# Mutating a minibinder against BrxF

The target was the BREX-3 system P-loop-containing protein BrxF from a Bacillota bacterium.

Target sequence: MALDTIKQQISEASLREEKLVILVGPPGSGKSRILRQLSKKNNYLNLSEELSRRLLSIPREKRPEQVFYLLQEIVESQQESVLLFDNIEILFLPELDLEPLKVLSKLSREKTIVAAWVGSFDGSQLIWSEPGRPDYKVFSTDKDYLITPILD

Starting binder: DEVIERLDISPEEAEYVELLFELAGDAPESRHTLDQILRSLFLDPDSPDEDDTFFWEDGELYMRRR

Modelled complex:
């Protein structure tokens, strides 16, 4: 069920300017399993690992101004036209000064991106984490995003 | 009630783990995010308790399990 839905959304996303699909669910809900089932060759990435490796070569004071360029390099380095980003938590670290949903949208202009989102979607708001947690955030979906919830 | 375990990580892993601790700093929101990142890197998401936390001391990565 969820796998077929995601494949349909990937096809829909590929027709858009911003080709973003958000796979949303709480921790342990099967997001990583679904992304691995979708993966071909080397298009599945732990984004936190990939970005942290590349940040090593950037002086600390330059990291906020270079981080988006590094993300673009990650996208451009992939052979497949669809990228599967697991573990996007690094985008939320304040020192990098990013807006995670906007960043993902901008990156998806070049290639289709399926991003694992740790949280929930209530039909109008995309939620990161959950209420009461220190990292809880709410994102407005006034833009028409392609969102697939994994329900427990 | 608390168990502390040192994790064996490679020198390459140690470099970007130290960077992740730098990026996170001390804010509670960032520390929670850091724990989730480190869980994704070094633990099976289906096995360990979500309450596990990590700390960096003297160039070594430690996990605190409750």
């Amino acid at each position: 069920m969820a796998l077929d839905t995601i494949k349909q959304q990937i096809s829909e996303a590929s027709l858009r300017e911003e080709k973003l699909v958000i796979l949303v669910g709480p921790p342990g809900s099967g997001k990583s399993r679904i992304l691995r089932q979708l993966s071909k060759k080397n298009n599945y990435l732990n984004l936190s690992e990939e970005l942290s490796r590349r940040l090593l070569s950037i002086p600390r004071e330059k990291r906020p101004e270079q981080v988006f360029y590094l993300l673009q390099e990650i996208v451009e380095s992939q052979q497949e036209s669809v990228l599967l980003f697991d573990n996007i938590e690094i985008l939320f670290l304040p020192e990098l000064d990013l807006e995670p949903l906007k960043v993902l949208s901008k990156l998806s202009r070049e290639k289709t991106i399926v991003a694992a989102w740790v949280g929930s979607f209530d039909g109008s708001q995309l939620i990161w984490s959950e209420p009461g947690r220190p990292d809880y955030k709410v994102f407005s979906t006034d833009k028409d995003y392609l969102i697939t919830p994994i329900l427990d | 009630d608390e168990v502390i375990e040192r994790l064996d990580i490679s020198p390459e892993e140690a470099e970007y783990v130290e960077l992740l601790f730098e990026l996170a700093g001390d804010a509670p929101e960032s520390r929670h995010t850091l724990d989730q990142i480190l869980r994704s890197l070094f633990l099976d998401p289906d096995s360990p308790d979500e309450d596990d936390t990590f700390f960096w001391e003297d160039g070594e990565l430690y996990m605190r399990r409750r």

All structures and changes in binding described here were predicted by a computational model, not measured.

1. Q36R replaced a glutamine in the binder's second helix that only grazed target Glu89. The design came out ahead in the prediction and became the parent sequence. Arg36 lay against Glu89, hydrogen-bonded to target Ser129 and formed a salt bridge with target Asp135. A long, positive side chain probably suited this acidic patch.

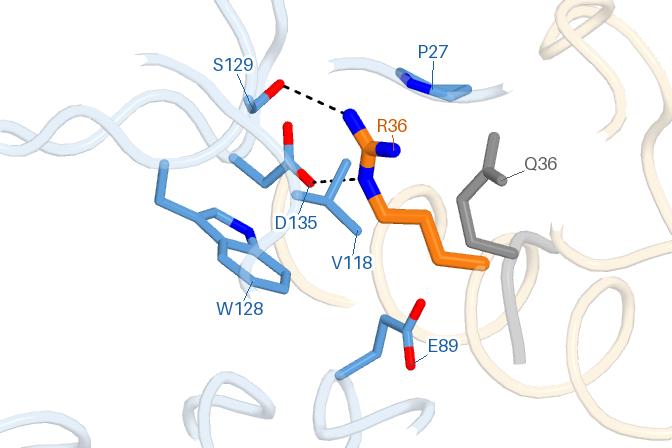
Q36R near target Glu89, Ser129 and Asp135, with the old side chain gray, the new one orange and target residues blue. Here and below, any dashes link polar atoms that lie close in one sampled model; the discussion ignores those that don't recur across predictions.

2. L23M, P28R and P48M were combined. Leu23 had touched target Leu93, Glu95 and Leu96, Pro28 had met target Pro134, and Pro48 had brushed target Pro27 and Gly28. The prediction was about level, so the parent sequence stayed. Met23 added target Leu55, Arg28 still met Pro134, and Met48 made no lasting contact. Hydrogen bonds from binder Gly25 and Ser30 to Glu95 disappeared, perhaps offsetting any gain.

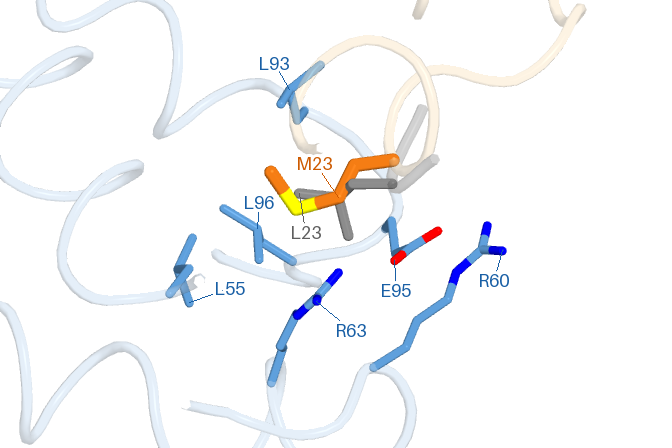
L23M with target Leu55, Leu93, Glu95 and Leu96.

3. S30A removed a hydroxyl that hydrogen-bonded to target Glu95. Predicted binding was essentially unchanged, and the mutation was dropped. Ala30 rested against target Pro94 instead, suggesting that the serine's bond was dispensable.

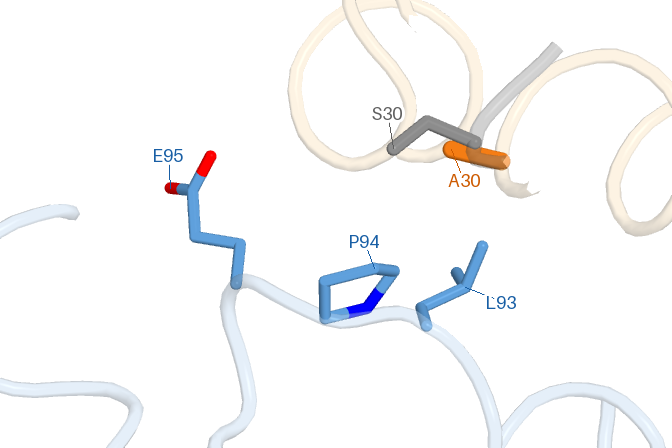
S30A beside target Leu93, Pro94 and Glu95.

4. L23M was tested alone, changing the first-helix leucine that lay against target Leu93, Glu95 and Leu96. It came out even with the parent sequence in the prediction and was not kept. Met23 gained target Leu55 but lost Glu95, so either hydrophobic side chain seemed to serve.

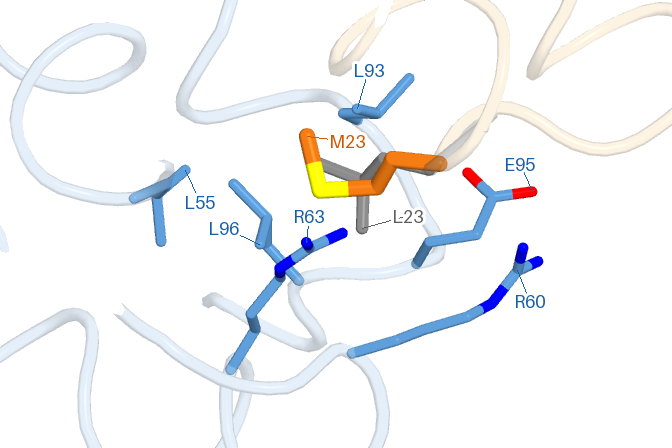
L23M among target Leu55, Leu93, Glu95 and Leu96.

5. H32R replaced a second-helix histidine touching target Pro134 and Asp135. The prediction hardly moved, and the parent sequence stood. Arg32 made a salt bridge with Asp135 but approached the positive target Arg133, which lost its bridge to binder Glu50. These effects may have cancelled.

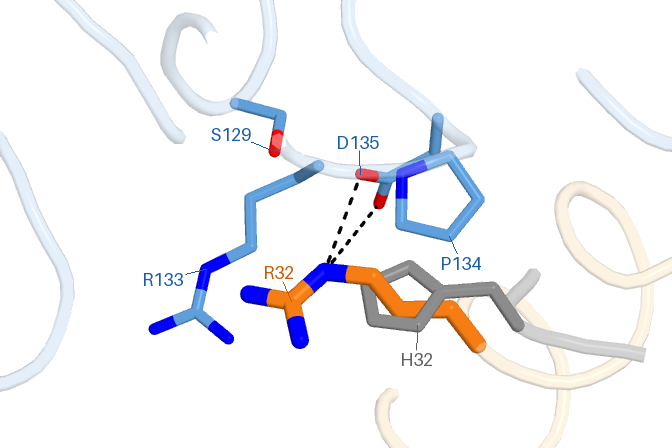
H32R near target Arg133, Pro134 and Asp135.

6. Y16F removed the hydroxyl from a first-helix tyrosine that hydrogen-bonded to target Glu49 and also touched Ser52, Arg53 and Leu56. The design tied in the prediction and was set aside. Phe16 kept all those neighbours without the hydrogen bond, which therefore appeared to contribute little.

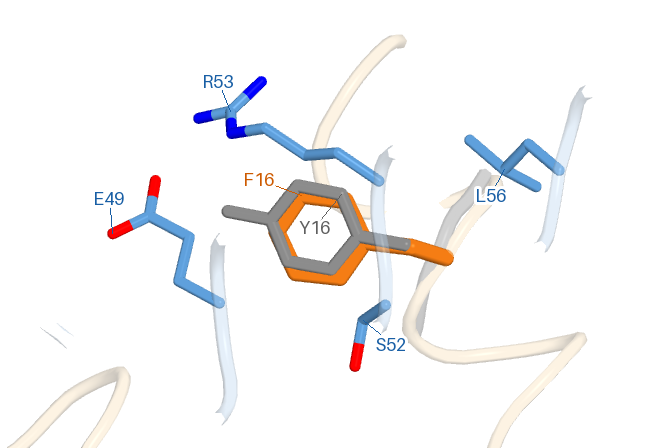
Y16F against target Glu49, Ser52, Arg53 and Leu56.

7. T33E changed a second-helix threonine nestled against target Phe92 and Leu93. This design came out behind in the prediction and was discarded. Glu33 kept those contacts and hydrogen-bonded to target Trp128, but its carboxylate sat close to target Glu89 and Asp135. Repulsion probably outweighed the new bond, and binder Glu29 also lost its salt bridge with target Lys137.

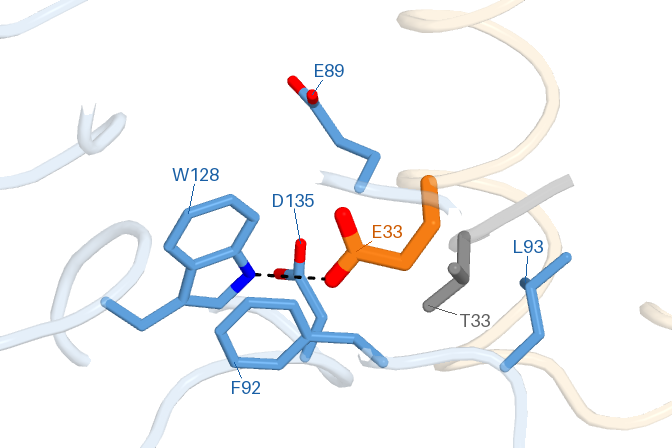
T33E among target Glu89, Phe92, Leu93, Trp128 and Asp135.

8. D46E lengthened a binder loop residue that touched target Gly30 and hydrogen-bonded to the backbone of Gly28 and Ser32. The predicted result was level, leaving the parent sequence in place. Glu46 bonded along the target backbone from Gly28 to Ser32. Such P-loop backbones commonly cradle negative groups, yet the extra bonds brought no evident benefit.

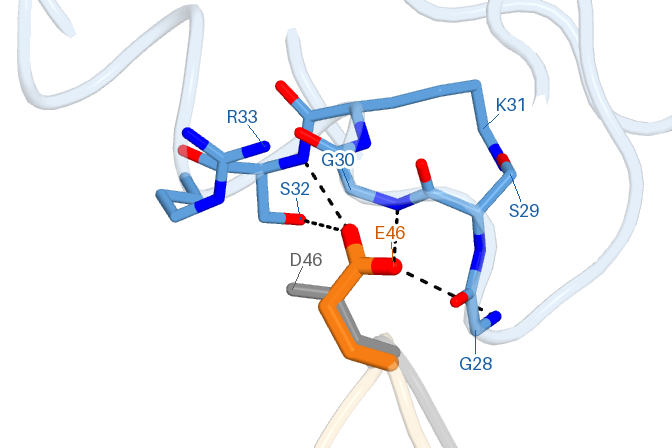
D46E beside the target loop from Gly28 to Arg33.

9. E22K, I37A and D46E were made together. Glu22 had formed salt bridges with target Arg60 and Arg63, Ile37 had lain against target Glu89 and Ile90, and Asp46 had held the target's P-loop. In the prediction the combination came out behind, and it was dropped. Lys22 lost both bridges, Ala37 lost Ile90 while its backbone bonded to target Asn87, and Glu46 still bound the loop. Since D46E alone had been neutral, the charge reversal, the smaller hydrophobic side chain, or both were the likelier cause.

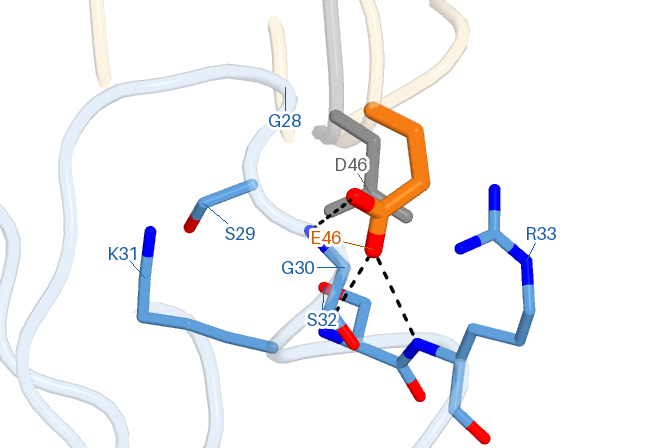
D46E with target Gly28 through Arg33.

10. Y16K, D46L and E50K came next. Tyr16 had touched target Glu49, Ser52, Arg53 and Leu56, Asp46 had bonded to the P-loop, and Glu50 had bridged to target Arg133 near Pro27 and Glu130. The design came out neither ahead nor behind in the prediction and was not retained. Lys16 formed a salt bridge with Glu49, while Leu46 and Lys50 largely disengaged. Either the binder's loop contacts mattered little or the new bridge compensated.

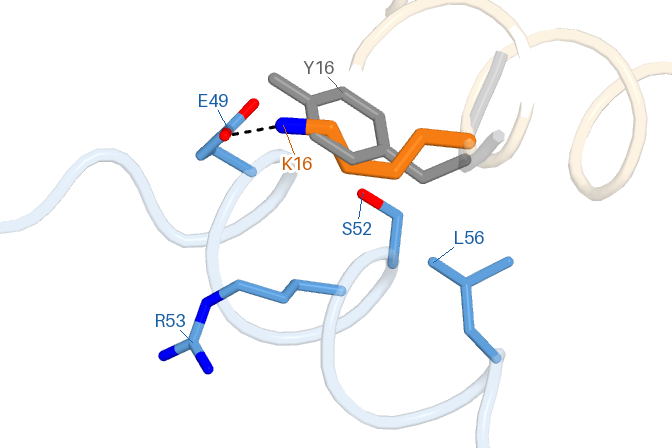
Y16K near target Glu49, Ser52, Arg53 and Leu56.

11. L19M, H32R and S40G were combined. Leu19 had touched target Leu55, Leu56 and Arg63, His32 had met target Pro134 and Asp135, and Ser40 had touched target Asn87 while its backbone bonded to Asn46. The prediction put this design ahead, making it the parent sequence. Met19 added target Ser52, Arg32 bridged to Asp135, and Gly40 kept the backbone bond. Binder Arg36 gained a salt bridge with target Glu89 and contacts with Val118 and Trp128, so the second helix may have seated better. H32R alone had been neutral, and no single mutation could be credited.

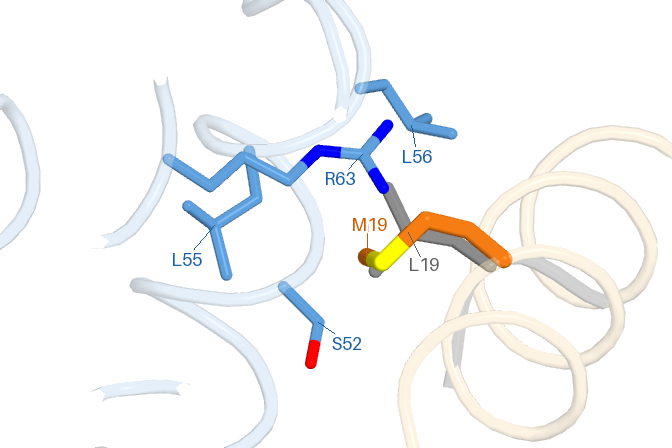
L19M against target Ser52, Leu55, Leu56 and Arg63.

12. L23M was tried in this background, where Leu23 still touched target Leu93, Glu95 and Leu96. Predicted binding stayed about the same, and leucine was retained. Met23 kept both target leucines and made a backbone hydrogen bond to target Arg60, apparently another even exchange.

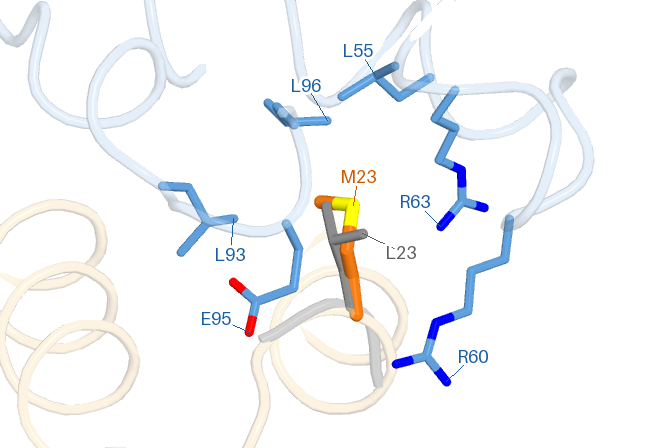
L23M with target Arg60, Leu93, Glu95 and Leu96.

13. S30I replaced the serine that hydrogen-bonded to target Glu95. The design came out behind in the prediction, so serine stayed. Ile30 touched target Pro94, while binder Gly25 lost its bond to Glu95 and binder Glu29 lost contact with Pro94 and Asp135. Alanine had given up the same hydrogen bonds without penalty in the earlier background, so isoleucine's branched bulk was the more plausible problem.

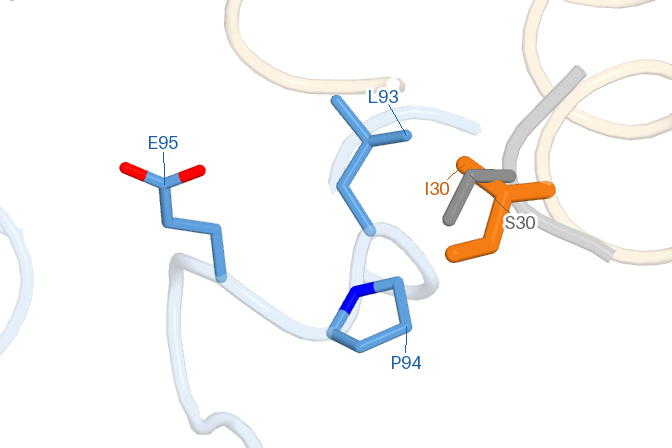
S30I beside target Leu93, Pro94 and Glu95.

14. L23M was joined by L41I and S47E. Leu23 had touched target Leu93, Glu95 and Leu96, Leu41 had met target Ser48 and Glu49, and Ser47 had skimmed target Pro27 and Gly28. The prediction showed no real difference, and the parent sequence remained. Each replacement kept those neighbours, with Met23 also bonding through its backbone to target Arg60, so the interface seemed little altered.

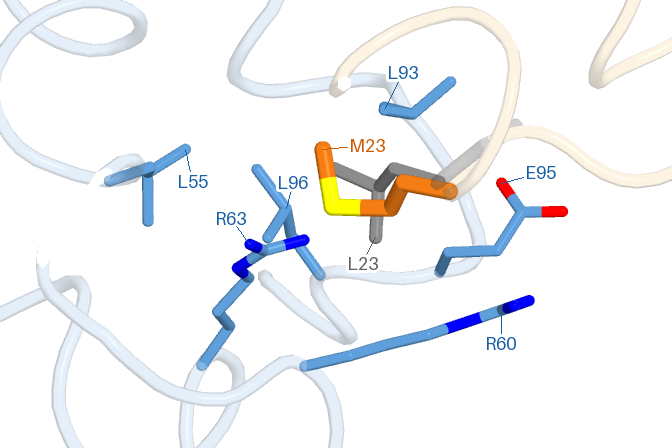
L23M near target Arg60, Leu93, Glu95 and Leu96.

15. E29G, R32E and G40V all altered the second helix. Glu29 had touched target Pro94, Pro134 and Asp135 and bridged to Lys137, Arg32 had bridged to target Asp135, and Gly40 had bonded through its backbone to target Asn46. This design came out far behind in the prediction and was discarded. Gly29 lost nearly all contact, Glu32 paired with target Arg133 but sat near the negative Asp135, and Val40 met target Asn87 and Glu89 without the backbone bond. Binder Arg36 lost its Glu89 bridge and its contacts with Val118 and Trp128. The helix had probably been unseated, though the mutations' separate shares were unknown.

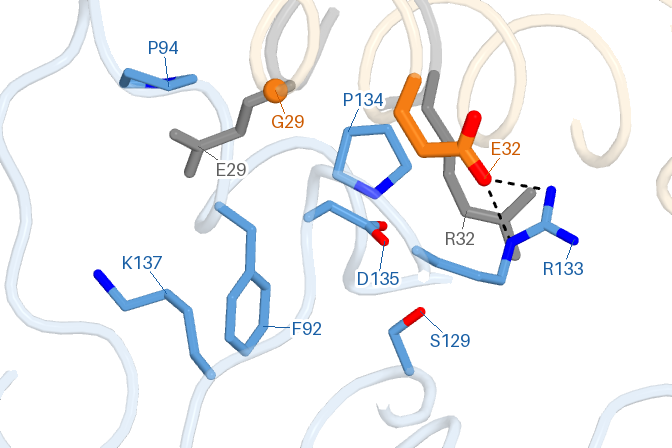
R32E and E29G near target Pro94, Arg133, Pro134, Asp135 and Lys137.

16. D1N changed the binder's first residue, which had no lasting contact with the target. The prediction was level, and the mutation was not kept. Asn1 also stayed clear of the target, which likely explained the result.

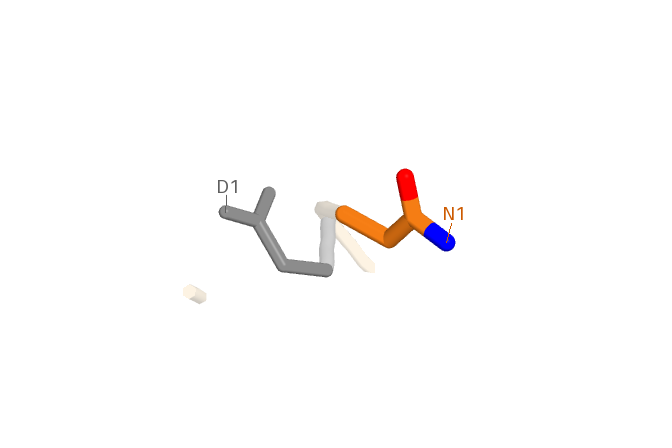
D1N, with no target residue close enough to be drawn.

The best was design 11, carrying L19M, H32R, Q36R and S40G. It came out far ahead of the starting binder in the prediction, with a confidently modelled interface.

Final binder: DEVIERLDISPEEAEYVEMLFELAGDAPESRRTLDRILRGLFLDPDSPDEDDTFFWEDGELYMRRR

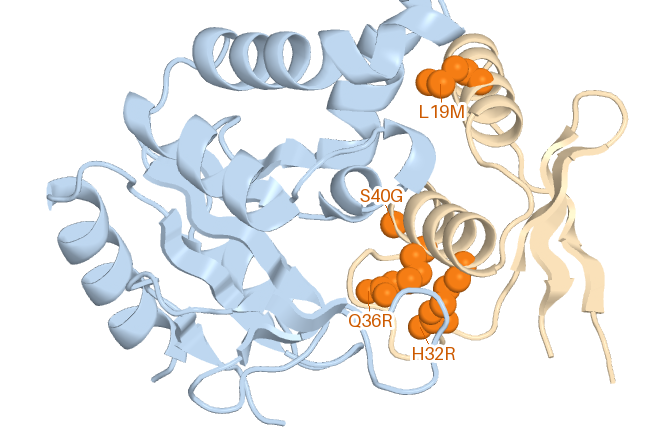
The final complex, with the target pale blue, the binder pale orange and side chains differing from the start as orange spheres.

The predictions favored a binder that met the target's acidic Glu89 and Asp135 with positive charge, most clearly through arginine at binder position 36. Around it, they favored uncharged Thr33 against target Phe92 and Leu93, and a small residue at binder position 30. The best design also had binder Glu29 paired with target Lys137, Arg32 with Asp135, Ile37 against target Ile90, and Gly40 beside target Asn46, although their individual value was not established.

In the first helix, the favored design placed hydrophobic residues at positions 19 and 23 against target Leu55, Leu56, Leu93 and Leu96, with acidic Glu22 facing target Arg60. Binder positions 16 and 46 appeared tolerant, and extra hydrogen bonds alone did not ensure a predicted gain. The predictions argued against an acid at binder position 33 and branched bulk at 30. Less certainly, because these changes came only in combinations, they disfavored reversing the charge at 22 or 32, shrinking 29 or 37, and placing valine at 40.